Side-chain substitutions in a minibinder for a DUF4890 domain-containing protein

The starting design is an 83-residue helical minibinder, modelled against a DUF4890 domain-containing protein from Flavobacteriaceae.

Target sequence: MLGTQNVSAQSLSQNQDRPEVAAKTQLHELTNQLNLSGEQGRTIYRALVTREVSYRKSVETNGAKSTQVSSDNKNTDAVFYAEMKKILKPEQFKKWESSLKK

Starting design: SLRIIRYLLRRAEDIRDVEDLRRLFRMIIRMLRRVLEDYPNSERKLEAEDMVDVIRIMVNAASSIEEFRYLRDMLYDVADALQ

A model of the two together, with the target as the first chain:
Amino acid sequence: MLGTQNVSAQSLSQNQDRPEVAAKTQLHELTNQLNLSGEQGRTIYRALVTREVSYRKSVETNGAKSTQVSSDNKNTDAVFYAEMKKILKPEQFKKWESSLKK
Amino acid sequence: SLRIIRYLLRRAEDIRDVEDLRRLFRMIIRMLRRVLEDYPNSERKLEAEDMVDVIRIMVNAASSIEEFRYLRDMLYDVADALQ
Repeated sequence: MLGTQNVSAQSLSQNQDRPEVAAKTQLHELTNQLNLSGEQGRTIYRALVTREVSYRKSVETNGAKSTQVSSDNKNTDAVFYAEMKKILKPEQFKKWESSLKK
Repeated sequence: SLRIIRYLLRRAEDIRDVEDLRRLFRMIIRMLRRVLEDYPNSERKLEAEDMVDVIRIMVNAASSIEEFRYLRDMLYDVADALQ
């Protein structure tokens, strides 16, 4: 947002406010959960960044409380779900899909 | 080359129009992809290609000068990794 300090900016590189940082954190969690290969990890990372950017764009366009955001997020989630199904092996996908229920 | 890419990234500091920045950053990304085409096959090449793809996604979505400042730093990091 208004980070103007070089040292603070580097400290904030782990900040979830940035889409690629949030995606990296999520990737680390998925890698541990599913034992992702290097190729899977790189491909999933791009999908996670795409998802994060999509969430943030919908909020920016429509306002956080808009029903359009809820609708956009459903579409964004469906795209990500399809990507995970394509990227993950059947056993990994089953495990990941089960974790969505918590 | 990487030298020209770094020059263009420096020139980006003077630009105050988001669409001008987007056009410039898209050009820089094309140049980086050209550099990567000739780069030796390696984990470094694969990582750089993936990061360039991520940056392209973010450039296309960016709507503020602040976002482009962050993207400029990311592109410097890629260029440094390929040196």

All structures and outcomes here are computed, so each verdict reflects a model's assessment of the interface and no laboratory measurement.

The binder lays its third helix against a largely helical site. Its Asp50 forms salt bridges with target Arg42 and Arg46, and its Asp53 also rests against Arg46. Binder Val54 meets target Tyr45 and Val49, while Met58 lies against target Glu20. In the following loop, binder Ser63 hydrogen-bonds to target Glu60. From helix 4, Tyr70 hydrogen-bonds to target Arg18 and Glu20, and Met74 touches Glu20.

Every substitution is in the binder. Each variant is built on and compared with the incumbent, the best design up to that point.

1. What does I57T, in helix 3, do to the starting design? Prediction: The variant is disfavored by the calculation. Binder Ile57 only grazes target Arg46, Val49, Thr50 and Val53, yet with threonine the model cannot place the binder reliably. A smaller, more polar side chain probably covers this partly nonpolar patch less well. The starting design remains the incumbent.

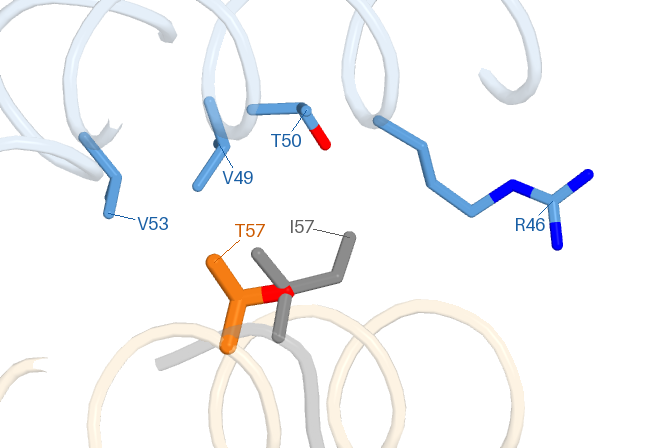
I57T beside target Arg46, Val49, Thr50 and Val53, with the old side chain gray, the new one orange and target residues blue. The close-ups each come from a single predicted structure, whose polar contacts are dashed; the discussion ignores those that don't recur across predictions.

2. How does L46R/M74A, spanning helices 3 and 4, compare? Prediction: The score is essentially level, and neither substitution is kept. Binder Leu46 has no consistent partner, whereas arginine reaches target Arg42, adding contact but bringing positive charges together. Alanine at 74 gives up methionine's contact with target Glu20. These effects may be small or may offset each other.

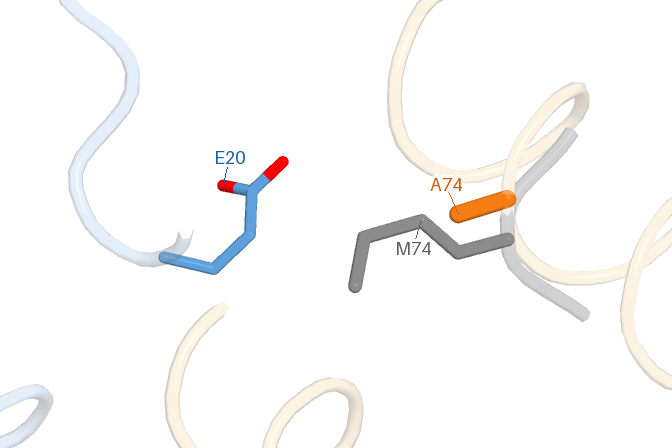
M74A with target Glu20.

3. What follows from A61W in helix 3 together with E66I in helix 4? Prediction: The pair is inferior by the score and is dropped. Binder Ala61 lightly touches target Val53 and Lys57, while Glu66 has no regular contact. The variant's placement is uncertain. Tryptophan may be too bulky at 61, but the loss of charge at 66 could also contribute.

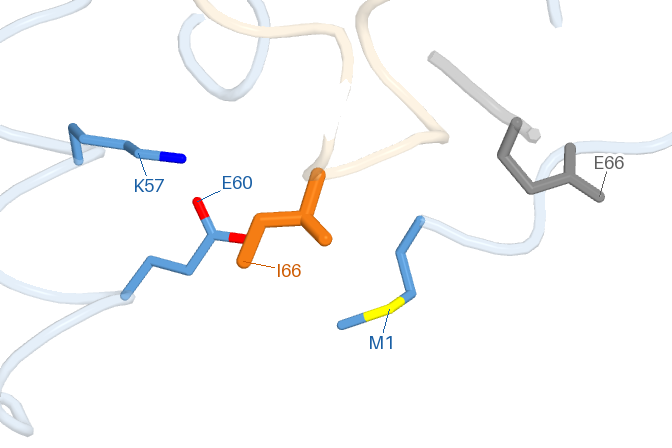
E66I laid onto the earlier pose, with target Met1, Lys57 and Glu60.

4. How does helix 3 respond to D50R/A61Y? Prediction: The calculation disfavors this variant, so the incumbent stays. No dependable binding arrangement emerges. Arginine puts a positive charge where binder Asp50 pairs with target Arg42 and Arg46, and tyrosine adds bulk near target Val53 and Lys57. Repulsion and crowding are both plausible, and this pair cannot separate them.

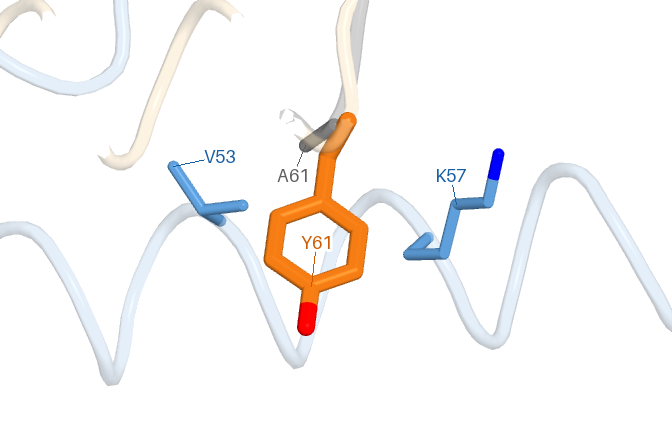
A61Y laid onto the earlier pose, with target Val53 and Lys57.

5. What is the effect of D53V in helix 3 with Y70R in helix 4? Prediction: The variant roughly ties with the incumbent and is not adopted. Valine still rests against target Arg46. Arginine at 70 loses tyrosine's hydrogen bonds to target Arg18 and Glu20 and lies against the like-charged Arg18. The binder shifts, and its Asp50 loses the salt bridge to Arg46. The contacts do not explain why these losses cost so little.

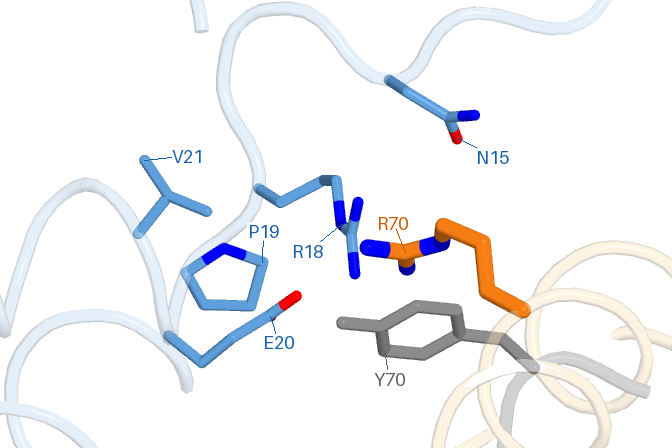
Y70R with target Asn15, Arg18, Pro19, Glu20 and Val21.

6. Does D50E, adding one methylene group in helix 3, matter? Prediction: It is strongly favored by the calculation and becomes the incumbent. The binder moves, and position 50 trades salt bridges with target Arg42 and Arg46 for one with Lys24, while touching Arg42 and now Tyr45. The charge is unchanged, so the gain probably comes from longer reach and the adjusted pose.

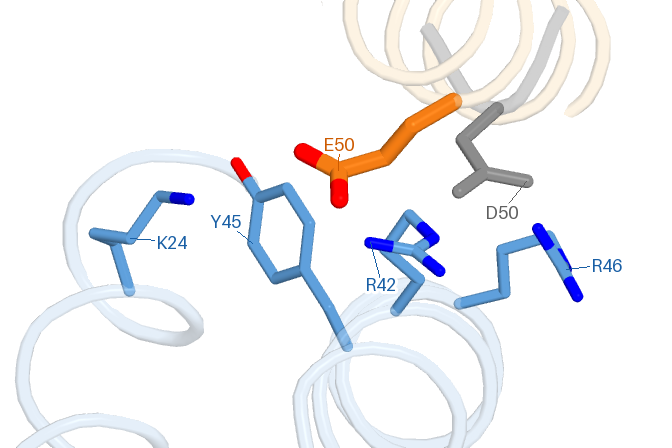
D50E with target Lys24, Arg42, Tyr45 and Arg46.

7. What happens with V54A, in the middle of helix 3? Prediction: The variant is far inferior by the score, and valine stays. Binder Val54 sits against target Tyr45 and Val49, and with alanine the model finds no trustworthy placement. In this incumbent, which carries Glu50, trimming the side chain may leave too little nonpolar contact to seat the helix.

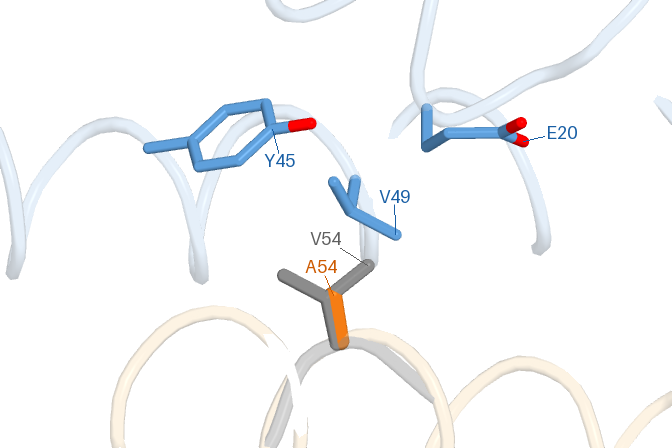
V54A laid onto the earlier pose, with target Glu20, Tyr45 and Val49.

8. How does V54I/S63H/Y70E, running from helix 3 through the loop to helix 4, fare? Prediction: The calculation heavily disfavors the set, and it is discarded. Isoleucine keeps target Tyr45 and Val49 and adds Arg46. Histidine preserves the hydrogen bond to target Glu60 and lies against it. Glutamate at 70 loses tyrosine's hold on target Glu20 and only brushes Arg18. Crowding at 54 or an acid near Glu20 could be responsible, but neither is isolated.

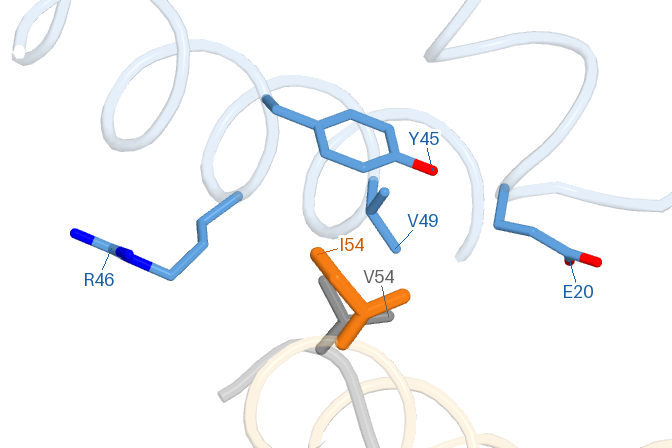
V54I with target Glu20, Tyr45, Arg46 and Val49.

9. What comes of E43Q, exchanging an acid for an amide in helix 3? Prediction: By the score it is markedly inferior, so glutamate is retained. Binder Glu43 makes only glancing contact with target Arg42, and glutamine makes none consistently. Longer-range attraction to the target's basic residues may matter, but the contacts do not account for so large a drop.

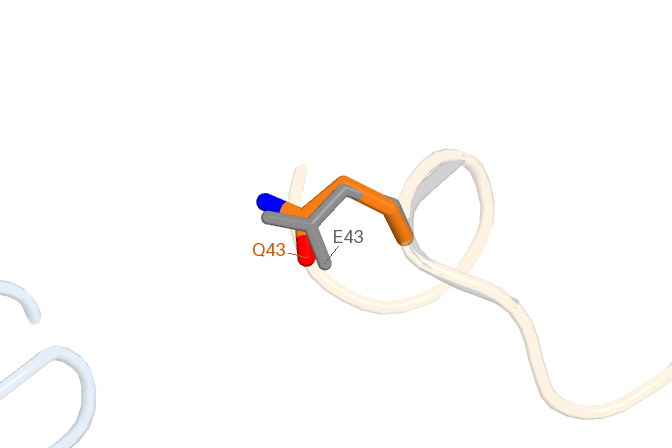
E43Q with the old binder laid onto the new pose and no target residue close enough to draw.

10. What does R56E/M58R/S63D do in helix 3 and the adjoining loop? Prediction: The combination is favored by the calculation, and all three substitutions enter the incumbent. Position 56 has no regular partner before or after. Where Met58 touches target Pro19 and Glu20, arginine forms a salt bridge with Glu20. Asp63 replaces serine's hydrogen bond to target Glu60 with a salt bridge to Lys57. Elsewhere, binder Glu49 gains a salt bridge with target Arg42, Val54 exchanges target Val49 for Glu20, and Tyr70 loses Glu20. Better charge pairing is a likely reason, though the credit belongs to the group.

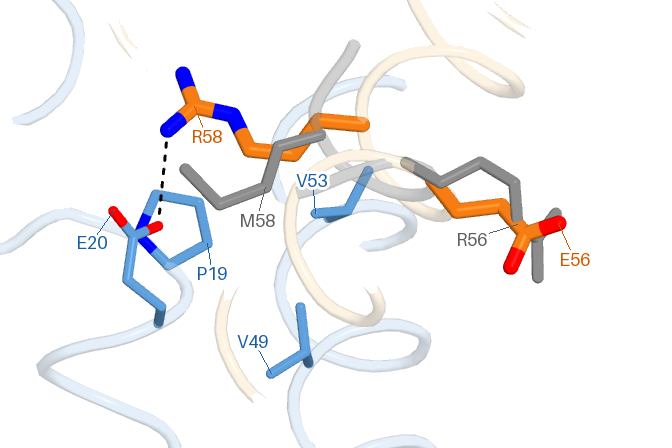
M58R and R56E with target Pro19, Glu20, Val49 and Val53.

11. Does R33Y, over in helix 2, make a difference? Prediction: It is superior by the score and is carried forward. Binder Arg33 sits near target Arg42, positive against positive, whereas tyrosine is neutral and touches it only lightly. Binder Glu49 now also nestles against Arg42. Relief of repulsion seems a better explanation than any contact made by the ring.

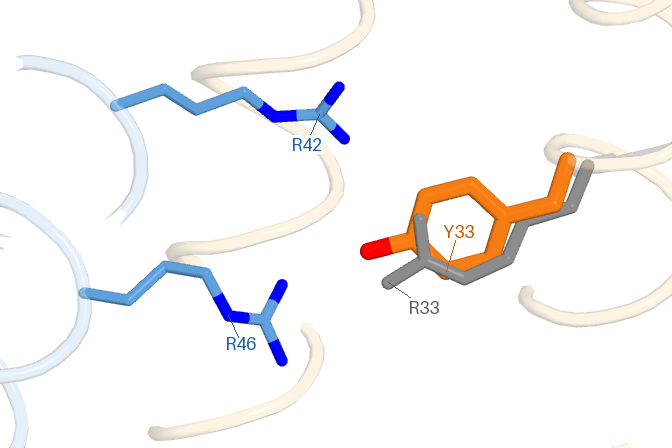
R33Y with target Arg42 and Arg46.

12. What results from pairing E50L/V54A, a turn apart in helix 3? Prediction: The calculation favors the pair, which becomes the incumbent. Leucine gives up glutamate's salt bridge with target Lys24 but lies against Lys24, Arg42 and Tyr45, where hydrocarbon stems and a ring offer nonpolar surface. Binder Glu47 takes over the salt bridge. Ala54 meets target Tyr45 and Val49, where valine meets Glu20 and Tyr45, and binder Met74 gains contact with Glu20. V54A alone fares badly in variant 7, so its effect appears to depend on context, whether Leu50 or the substitutions adopted in between.

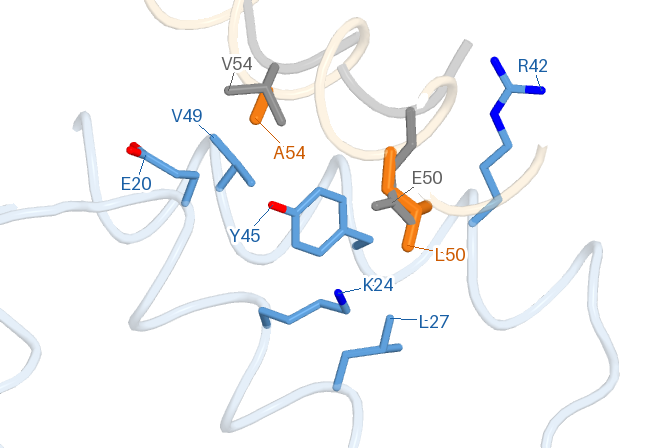
E50L and V54A with target Glu20, Lys24, Leu27, Arg42, Tyr45 and Val49.

13. How does D53Y/R58N, also in helix 3, compare? Prediction: It is sharply disfavored by the calculation and is set aside. In the incumbent, binder Asp53 forms salt bridges with target Arg42 and Arg46, while Arg58 touches target Pro19 and pairs with Glu20. Both replacements are neutral, and the binder's position becomes uncertain. Losing these charge pairs is a plausible cause, although tyrosine's bulk may also count.

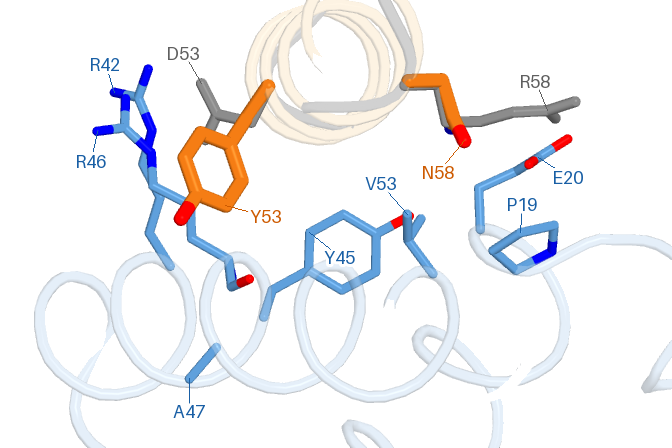
R58N and D53Y laid onto the earlier pose, with target Pro19, Glu20, Arg42, Tyr45 and Arg46.

14. What does A54I do to the current helix 3? Prediction: The score marks it as inferior, and alanine stays. Isoleucine adds target Arg46 to alanine's contacts with Tyr45 and Val49, but the binder shifts. Its Glu47 loses the salt bridge to target Lys24, and its Glu49 lets go of target Arg42. The larger side chain seems to gain local contact by displacing the helix.

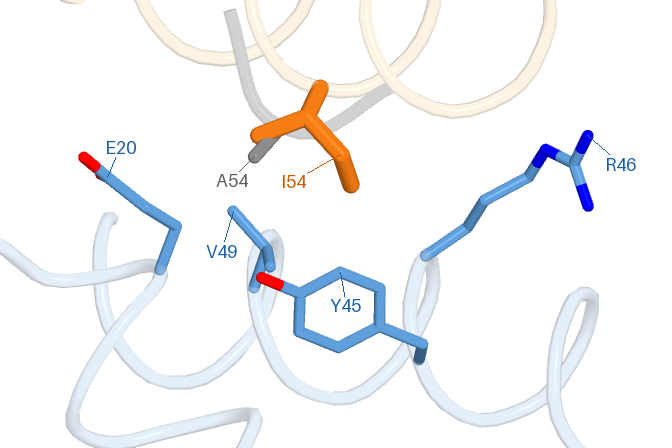
A54I with target Glu20, Tyr45, Arg46 and Val49.

15. What is the outcome of Y70N, in helix 4? Prediction: The calculation is about neutral, and the incumbent is unchanged. Binder Tyr70 hydrogen-bonds to target Glu20 in the current design, while the shorter asparagine has no lasting contact. Binder Met51 now touches Glu20, and Arg58 comes near the like-charged target Arg18. The tyrosine's hydrogen bond appears dispensable here.

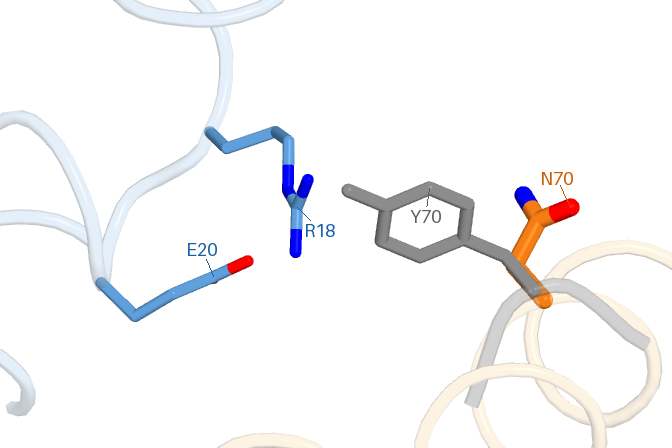
Y70N with target Arg18 and Glu20.

16. How does I65V, near the start of helix 4, fare? Prediction: The score hardly moves, so isoleucine is kept. Neither side chain consistently reaches the target. Both are nonpolar and branched, and so small a change away from the interface probably leaves it undisturbed.

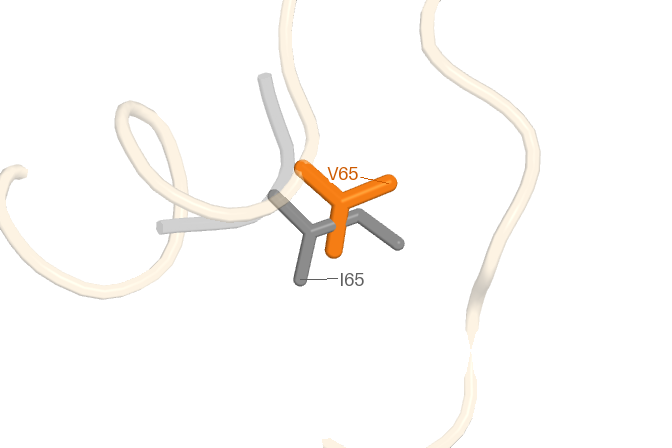
I65V, with no target residue close enough to draw.

17. What happens when I57E introduces an acid into helix 3? Prediction: The variant is far inferior by the score and is not retained. Binder Ile57 now sits firmly against target Arg46, Val49 and Thr50, and with glutamate the model cannot settle on a placement. Despite the nearby arginine, this spot appears to prefer a nonpolar side chain, consistent with I57T.

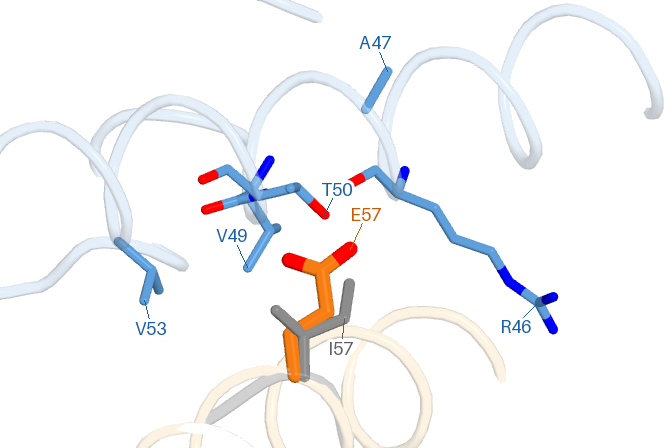
I57E laid onto the earlier pose, with target Arg46, Ala47, Val49, Thr50 and Val53.

18. What follows from L50M/I57W, two hydrophobic exchanges in helix 3? Prediction: The calculation strongly disfavors them, leaving the incumbent in place. Binder Leu50 fits against target Lys24, Arg42 and Tyr45, and Ile57 against Arg46, Val49 and Thr50, but the variant has no reliable pose. Shape may matter as well as hydrophobicity, with either flexible methionine or bulky tryptophan fitting poorly.

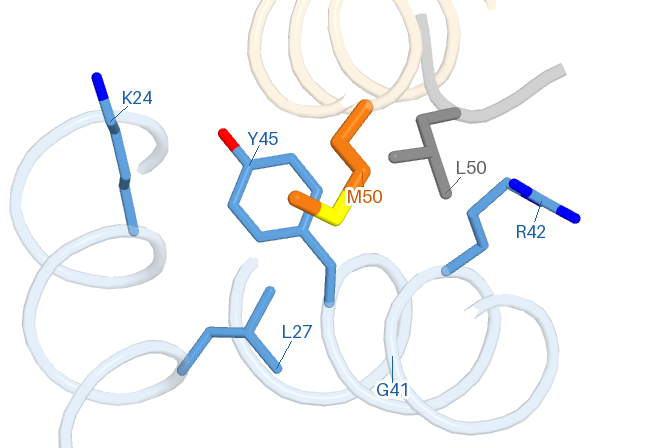
L50M with target Lys24, Leu27, Gly41, Arg42 and Tyr45.

19. How does helix 3 take M51T/I57P/R58K? Prediction: This variant is much inferior by the score and is dropped. Binder Met51 only skims target Glu20, Ile57 covers target Arg46, Val49 and Thr50, and Arg58 touches Pro19 and pairs with Glu20. After substitution, the binder's placement is unresolved. Lysine preserves the charge, while proline tends to break helices and is the likeliest cause, though it is not tested alone.

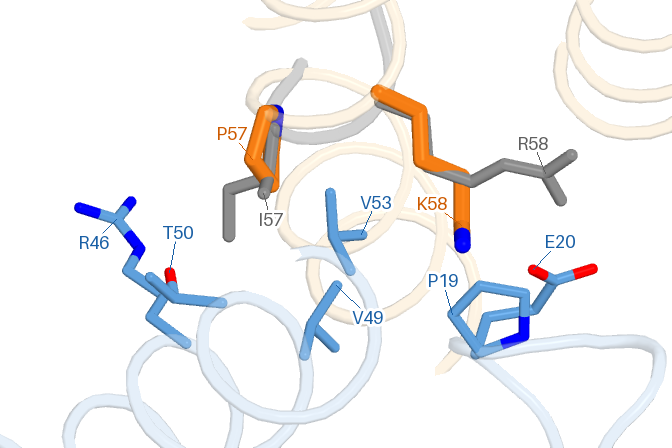
I57P and R58K laid onto the earlier pose, with target Pro19, Glu20, Arg46, Val49, Thr50 and Val53.

The best design overall is variant 12, carrying R33Y/D50L/V54A/R56E/M58R/S63D relative to the start. It is far superior to the starting design by the score, and its interface is predicted with confidence.

Final design: SLRIIRYLLRRAEDIRDVEDLRRLFRMIIRMLYRVLEDYPNSERKLEAELMVDAIEIRVNAADSIEEFRYLRDMLYDVADALQ

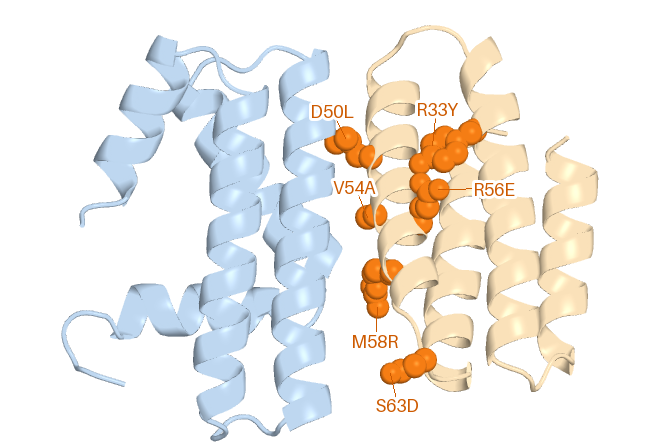
The whole final complex, with the target pale blue, the binder pale orange and side chains that differ from the start as orange spheres.

For this target, the predictions favor a helix with a closely fitted nonpolar center. Binder Leu50 covers target Lys24, Arg42 and Tyr45, Ala54 meets Tyr45 and Val49, and Ile57 lies over Arg46, Val49 and Thr50. Isoleucine at 57 outperforms every variant that replaces it. Position 54 is best kept small, with alanine succeeding in the Leu50 design and valine preferred in the earlier Glu50 design.

Around that center, the predictions favor complementary charges. Binder Glu47 pairs with target Lys24, Glu49 with Arg42, and Asp53 with Arg42 and Arg46. Farther along, binder Arg58 pairs with target Glu20, and Asp63 with Lys57 despite the nearby Glu60. These pairings are not tested one at a time. An acid is also preferred at binder position 43, and neutral tyrosine over arginine at 33. Binder Tyr70 and Met74 contact target Glu20 but appear more replaceable.

The calculations argue against polar or charged residues at binder position 57, isoleucine at 54, and removing the charge at 43. With less certainty, because they occur only in combinations, they also discourage arginine at 50, proline or tryptophan at 57, neutralizing 53 and 58 together, and large rings at 61, where the final design keeps an alanine whose backbone hydrogen-bonds to target Lys57.